# Mutating a minibinder against a Geminicoccus response regulator

The target was a response regulator from Geminicoccus, or possibly one domain of it. Its site comprised a helical face running from Pro17 to Arg29, the adjacent Asp16, and a neighbouring stretch from Asp36 to Glu43.

Target sequence: MTLGSAELVILLVEDDPIILLDTSMTLHRLGAGRVDAALTLAEAEAFVNRQRPTVAVMDIELRDGTSFPLADRLQREGTACVFTTGHGAELPIPPDLKDLPIIAKPYDPEQLLLVLKPYLDRKAS

Starting binder, 70 residues: PSKEEEKELKKIAKKFVKLYKKKYGEDVSEEDLAKVLKEYPEIFISLYKKLDDDDLARVVKKVAEVLKEQ

The predicted pose of the binder on its target:
């Protein structure tokens, strides 16, 4: 298994454009295949309606709501999901989502890779 | 990137120079910006279409910081 397979599609959902840019650049530098970015839940949902990402990395709270419904949908569809979260929030995570990895912002790019690597070694069928 | 993407990114780089000067009063090399933009063509084209000038100025400042560290 190698990182950066041409069929790996990573969806990033993050409403801070600087964090989104930094994470996108880091994933490309580390050899991820395709990285698609969404600044809102609505943009992310439009993407998922057309394509199935291999992995989704999602901020829990976005300007247009929480990512919990999208994560639930993606998980049912077989997409690996990872949450990111900001400072100081205590969020009631739905029981079906409690075991998903959560990474606190600001995060080390290497930490992001380590969390994602097991999912990237799983080939999409 | 494609020839069409390269032309679009050069236009974006020119606007980034103007935004950076307007917002922060500083100069940045258009050619250096264009090199960074060409490494990540889809992201910069997408952000350019979606963000207002205040957020775009923040993006340019981040790219300029990356350039200073090289």
């Amino acid at each position: 298994m190698t990182l950066g397979s041409a069929e790996l599609v990573i969806l990033l959902v993050e409403d801070d454009p600087i964090i989104l840019l930094d994470t996108s650049m880091t994933l490309h530098r580390l050899g991820a295949g395709r990285v698609d970015a969404a600044l809102t839940l609505a943009e992310a949902e439009a993407f998922v309606n057309r394509q199935r990402p291999t992995v989704a990395v999602m901020d829990i709270e976005l300007r247009d709501g929480t990512s919990f419904p999208l994560a639930d949908r993606l998980q049912r569809e077989g997409t690996a999901c990872v949450f990111t979260t900001g400072h100081g929030a205590e969020l009631p995570i739905p029981p079906d989502l409690k075991d998903l990895p959560i990474i606190a912002k600001p995060y080390d790019p290497e930490q992001l890779l380590l969390v994602l690597k097991p999912y990237l070694d799983r080939k999409a069928s | 990137p494609s020839k069409e993407e390269e032309k679009e990114l050069k236009k974006i780089a020119k606007k980034f120079v103007k935004l950076y000067k307007k917002k922060y009063g500083e100069d940045v090399s258009e050619e250096d910006l264009a090199k960074v933009l060409k490494e990540y063509p889809e992201i910069f084209i997408s952000l350019y279409k979606k963000l207002d000038d205040d957020d775009l100025a923040r993006v340019v400042k981040k790219v300029a910081e990356v350039l200073k560290e090289q």

A script chose the mutations, and each candidate was compared with the baseline, the best design so far. All structures and binding effects were computed rather than measured, and may be mistaken.

## Candidate 1

Binder leucine 47, which rested against target Leu21 from helix 3, was changed to alanine. The takeaway was that predicted binding deteriorated sharply. No reliable bound arrangement emerged, perhaps because a methyl group could not fill the hydrophobic space left by leucine.

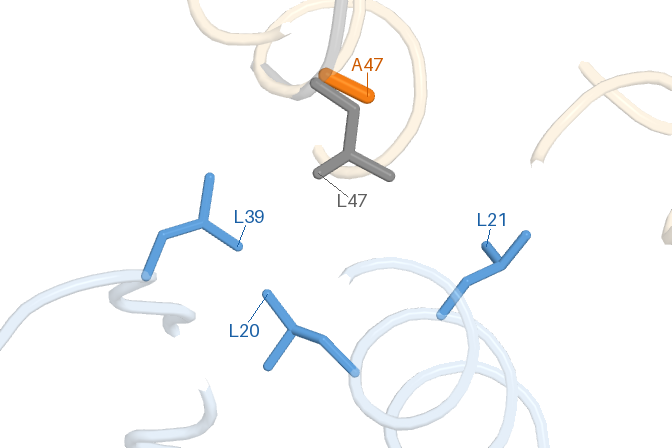
Leucine 47 to alanine, overlaid on the baseline pose near target Leu20, Leu21 and Leu39, with the old side chain gray, the new one orange and the target's residues blue. In every panel, a dashed line is a polar contact in that particular model; the text follows the consensus of the predictions, so the two can differ.

## Candidate 2

Isoleucine 43, also in the binder's helix 3, touched target Leu21 and Ser24 and was changed to aspartate. Introduced into the binder, this mutation left predicted affinity about the same. Aspartate hydrogen-bonded to target Ser24, which may have offset the lost packing.

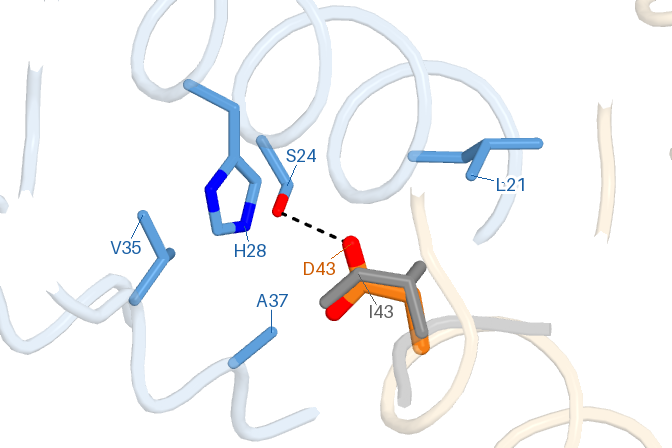
Isoleucine 43 to aspartate, near target Leu21 and Ser24.

## Candidate 3

In helix 4, binder arginine 58 formed a salt bridge with target Asp16 and lay against Ile18. Changing it to phenylalanine gave much weaker computed binding. The complex could not be modelled with confidence; a rigid, uncharged ring probably suited this acidic spot poorly.

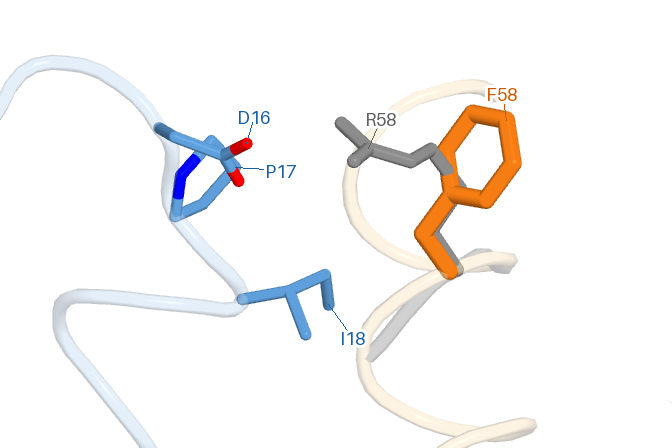
Arginine 58 to phenylalanine, overlaid on the baseline pose near target Asp16 and Ile18.

## Candidate 4

Two binder mutations came together: lysine 50 to arginine and aspartate 55 to tryptophan. The lysine had touched target Leu39 and paired with Glu43, while the aspartate had touched Pro17. Predicted binding held steady. Both replacements kept those partners, apparently adding little, and binder Arg58 lost its salt bridge to target Asp16.

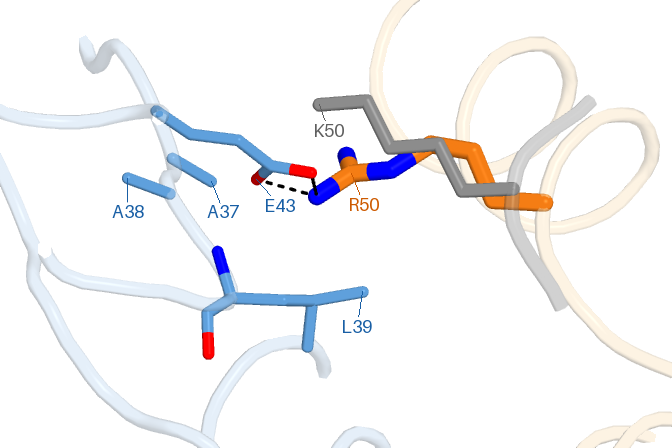
Lysine 50 to arginine, near target Leu39 and Glu43.

## Candidate 5

Binder lysine 62, salt-bridged from helix 4 to target Asp22, was changed to arginine. The mutation improved predicted affinity and was carried into the baseline. Arginine kept the bridge and also reached target Ile18 and Leu21, suggesting that its larger side chain could serve both the charge and the hydrophobic surface beside it.

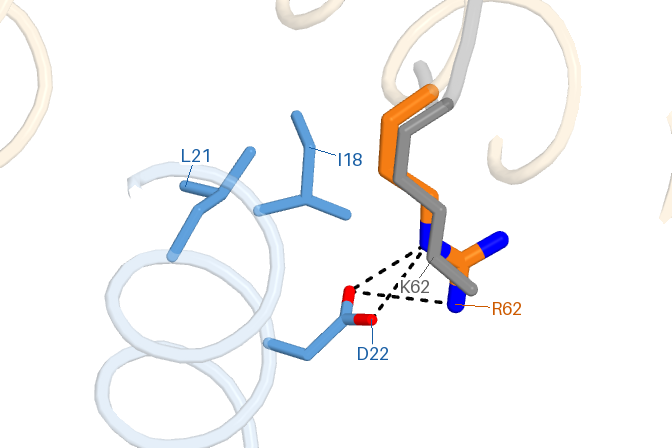
Lysine 62 to arginine, near target Ile18, Leu21 and Asp22.

## Candidate 6

This candidate combined tyrosine 40 to arginine with isoleucine 43 to valine. The tyrosine, in a binder loop, had covered target Met25 and His28; the isoleucine had touched Leu20, Leu21 and Ser24. Computed binding was far weaker.

Arginine hydrogen-bonded to target Ser24 and His28 and contacted Met25, His28 and Val35, but valine only grazed the surface. Binder Leu47, Lys50 and Asp55 also lost contacts. Poorer packing may have outweighed the new bonds, though neither mutation could be blamed alone.

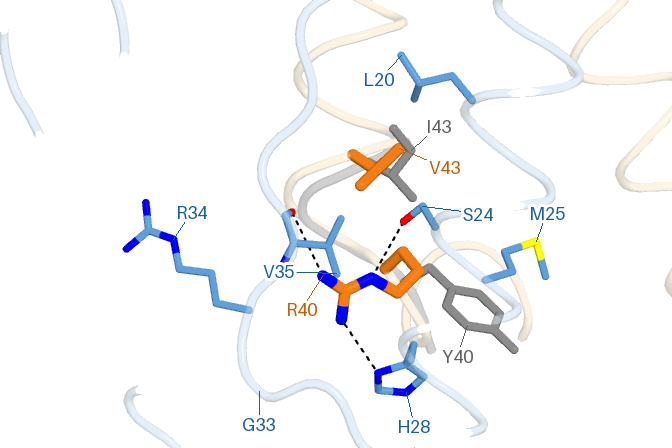
Tyrosine 40 to arginine and isoleucine 43 to valine, near target Leu20, Ser24, Met25 and His28.

## Candidate 7

Binder tyrosine 40, against target Met25 and His28, was changed to tryptophan. Here predicted binding deteriorated. Tryptophan kept both partners, but binder Ile43 parted from target Ser24, and binder Leu47 from target Leu21. The larger ring may have disturbed the seating of helix 3.

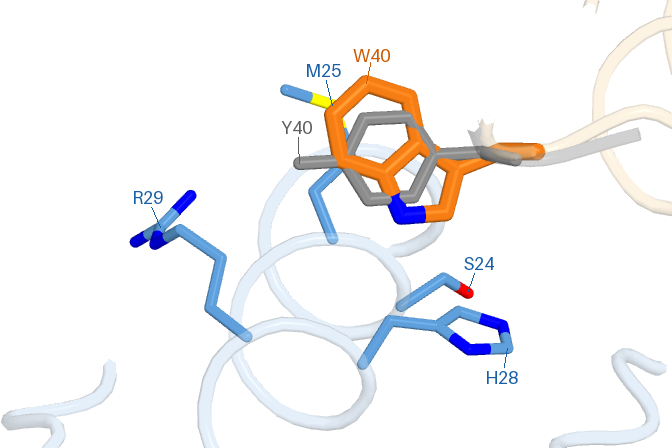
Tyrosine 40 to tryptophan, near target Met25 and His28.

## Candidate 8

Binder isoleucine 43, touching target Leu20, Leu21 and Ser24, was changed to leucine. Predicted affinity was essentially conserved. Leucine retained the latter two partners, while binder Leu47 left target Leu21 and binder Glu42 approached the like-charged target Asp36. As with aspartate, position 43 seemed tolerant.

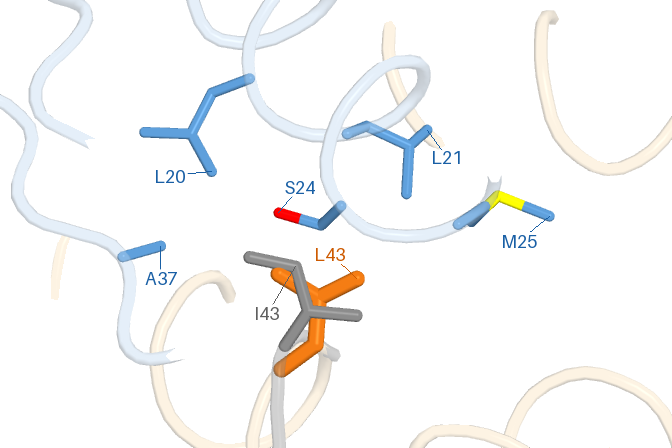
Isoleucine 43 to leucine, near target Leu20, Leu21 and Ser24.

## Candidate 9

The binder mutations were phenylalanine 44 to methionine and leucine 51 to tyrosine. The original residues had contacted target Leu21 from helix 3 and Pro17 from a loop, respectively. The pair gave weaker computed binding.

Methionine still met target Leu21, and tyrosine touched Asp15, Pro17 and Leu39, hydrogen-bonding to the Asp15 backbone. Binder Leu47 and Val66 gained contacts, while binder Ile43 lost target Leu21. These changes did not clearly explain the decline or identify the mutation responsible.

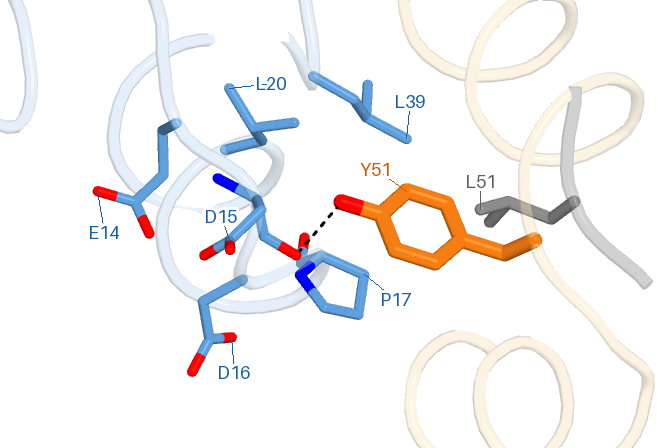
Leucine 51 to tyrosine, near target Asp15, Pro17 and Leu39.

## Candidate 10

Binder serine 46, which only brushed target Ala37 from helix 3, was changed to tyrosine. Predicted binding improved, and this candidate became the baseline.

Tyrosine lay across target Ala37, Ala38, Leu39 and Glu43, with hydrogen bonds to the Leu39 backbone and to Glu43. Reaching this surface with a ring and a polar tip probably outweighed the contacts that binder Lys50 and Asp55 lost.

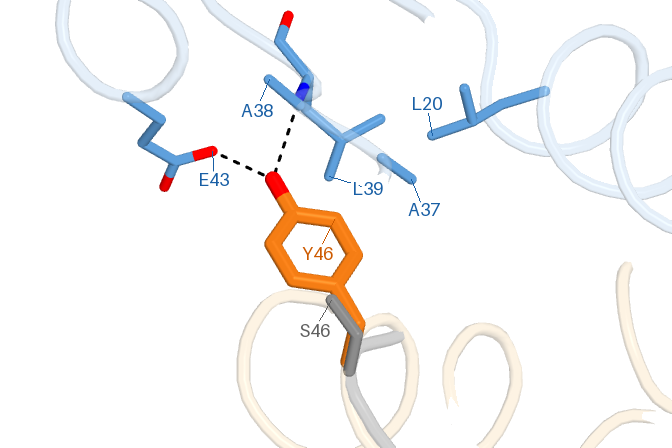
Serine 46 to tyrosine, near target Ala37, Ala38, Leu39 and Glu43.

## Candidate 11

Binder arginine 58, engaged with target Asp16 and Ile18, was changed to lysine. The mutation gave a similar predicted affinity. Lysine kept the Ile18 contact without the salt bridge. Set beside the phenylalanine result, this suggested that a flexible, positive side chain mattered more than the bridge itself.

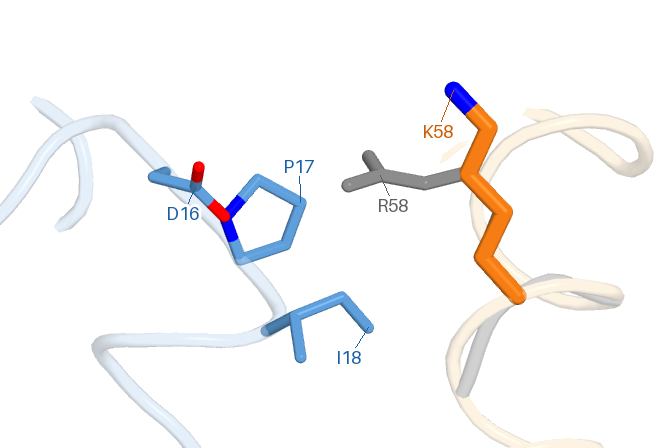
Arginine 58 to lysine, near target Asp16 and Ile18.

## Candidate 12

Glutamate 39, in the binder's helix 2, scarcely reached target His28 and was changed to leucine. Computed binding was practically unaltered. Leucine made no persistent target contact, so its hydrophobic surface presumably went unused.

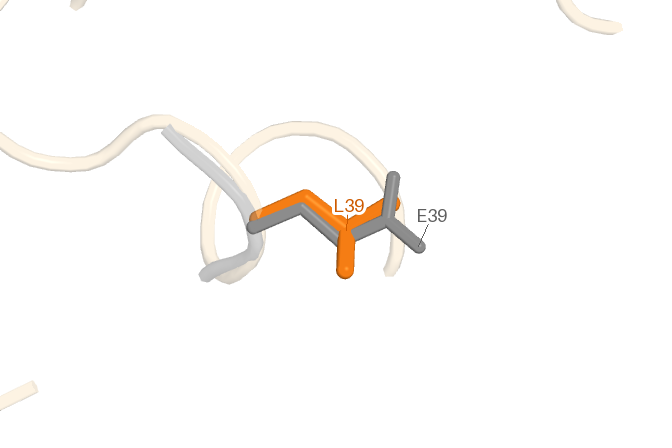
Glutamate 39 to leucine, with no target residue close enough to be drawn.

## Candidate 13

Binder phenylalanine 44, resting on target Leu21, was changed to tryptophan. Predicted binding deteriorated greatly. Tryptophan touched the same residue, so the contacts offered no explanation, although the larger ring may have been hard to accommodate.

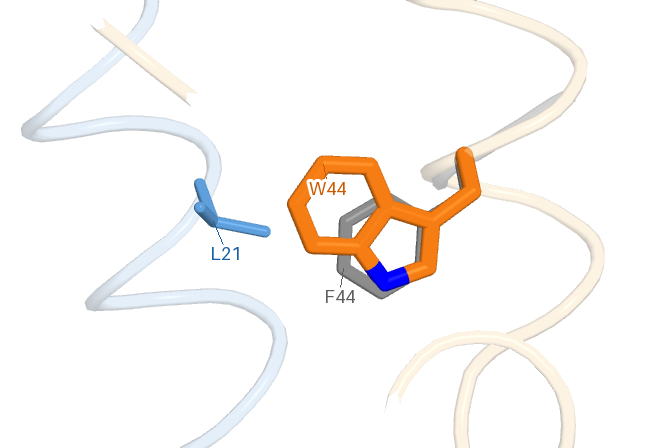
Phenylalanine 44 to tryptophan, beside target Leu21.

## Candidate 14

Binder tyrosine 46, which spanned target Ala37 to Leu39 and Glu43, was changed to leucine. Predicted affinity was compromised. Leucine reached only Ala37 and made neither hydrogen bond, although binder Val66 gained target Met25. Hydrophobicity alone seemed unable to replace tyrosine's reach and hydroxyl group.

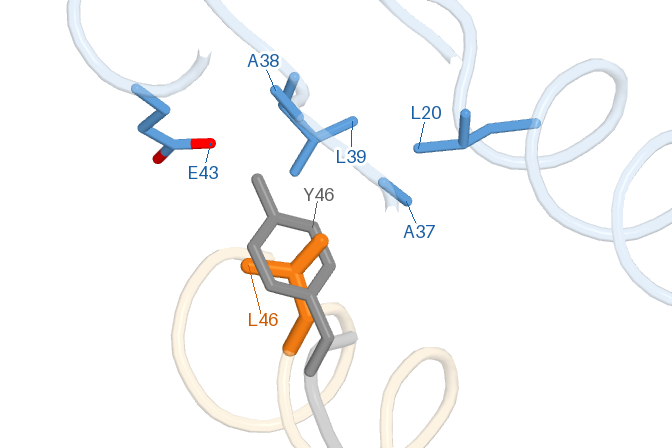
Tyrosine 46 to leucine, near target Ala37, Leu39 and Glu43.

## Candidate 15

The binder mutation leucine 47 to alanine was repeated on the current baseline, where the leucine still touched target Leu21. Computed binding was far weaker. Alanine held no lasting target contact, and renewed packing of binder Asp55 against target Pro17 did not compensate. Hydrophobic bulk again appeared necessary here.

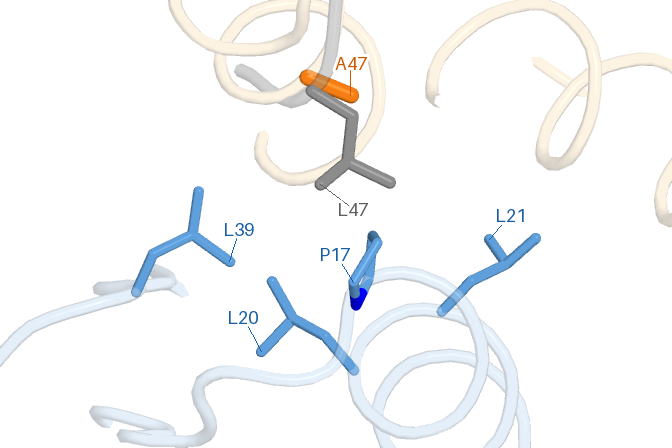
Leucine 47 to alanine, near target Pro17, Leu20, Leu21 and Leu39.

## Candidate 16

Tyrosine 40 to leucine was paired with isoleucine 43 to leucine. The binder's tyrosine had touched target Met25 and His28, and its isoleucine Leu20, Leu21 and Ser24. Predicted binding improved, and both mutations entered the baseline.

Binder Leu40 covered target Ser24, Met25 and His28, while binder Leu43 kept only Leu21. In helix 2, Val36 gained target Met25, and Glu39 formed a backbone hydrogen bond with target His28 and a salt bridge with Arg29. Binder Tyr46 lost target Ala37, and binder Leu47 lost target Leu21. A smaller residue at 40 may have let helix 2 approach, but that mutation was never tested alone.

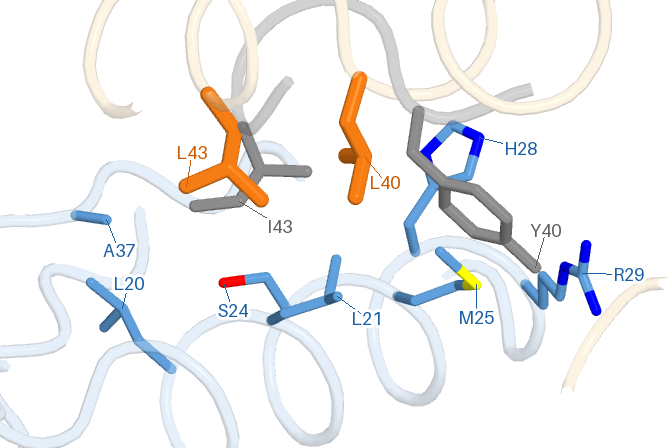
Tyrosine 40 to leucine and isoleucine 43 to leucine, near target Leu21, Ser24, Met25 and His28.

## Candidate 17

The binder received valine 36 to glutamate and arginine 62 to glutamate. The valine had touched target Met25; the arginine had contacted Ile18 and Leu21 and paired with Asp22. Together the mutations lowered predicted affinity.

Binder Glu36 had no stable partner, and binder Glu62, still touching target Leu21, placed negative charge near Asp22. The salt bridges of binder Glu39 and Arg58 also disappeared. Repulsion was a plausible cause, but the two mutations' effects could not be separated.

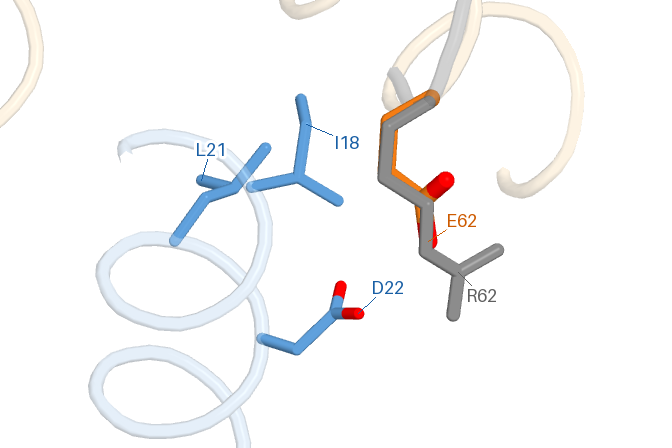
Arginine 62 to glutamate, near target Ile18, Leu21 and Asp22.

## Candidate 18

Binder valine 66, touching target Met25 from helix 4, was changed to tyrosine. Computed binding barely changed, so the baseline stood. Tyrosine added contact with target Leu21 and a hydrogen bond to Asp22, while binder Glu39 replaced Val36 against target Met25. The extra contacts brought no evident advantage.

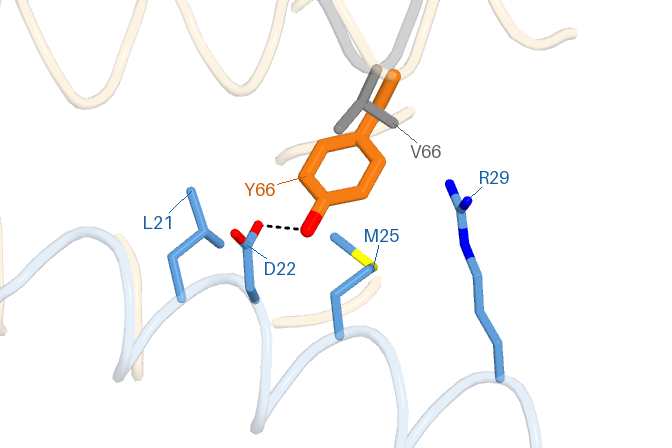
Valine 66 to tyrosine, near target Leu21, Asp22 and Met25.

## What the target wants from a binder

The best design was candidate 16, carrying tyrosine 40 to leucine, isoleucine 43 to leucine, serine 46 to tyrosine and lysine 62 to arginine. It was predicted to bind far better than the starting binder, with a confidently modelled interface.

Final binder: PSKEEEKELKKIAKKFVKLYKKKYGEDVSEEDLAKVLKELPELFIYLYKKLDDDDLARVVKRVAEVLKEQ

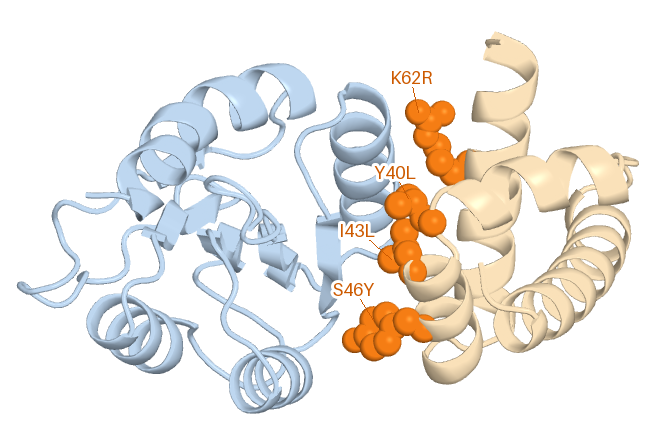
The final complex, with the target pale blue, the binder pale orange and the mutated side chains as orange spheres.

The predictions favored a hydrophobic centre, with binder Phe44 on target Leu21 and binder Leu47 beside it, finally resting on target Leu39. Leucines at binder positions 40 and 43 jointly suited the target's helical face. Position 46 favored tyrosine, which could both pack and hydrogen-bond around target Leu39 and Glu43.

Positive binder residues matched the target's acidic groups: arginine at 62 for Asp22, arginine or lysine at 58 near Asp16, and lysine at 50 for Glu43. Binder positions 39, 43 and 66 tolerated the single substitutions tried.

The predictions argued against alanine at binder position 47, tryptophan at 40 or 44, phenylalanine at 58, leucine in place of Tyr46 and, less certainly, negative charge facing target Asp22. They favored side chains matched in size and charge to the target surface, since extra contacts alone did not ensure tighter modelled binding.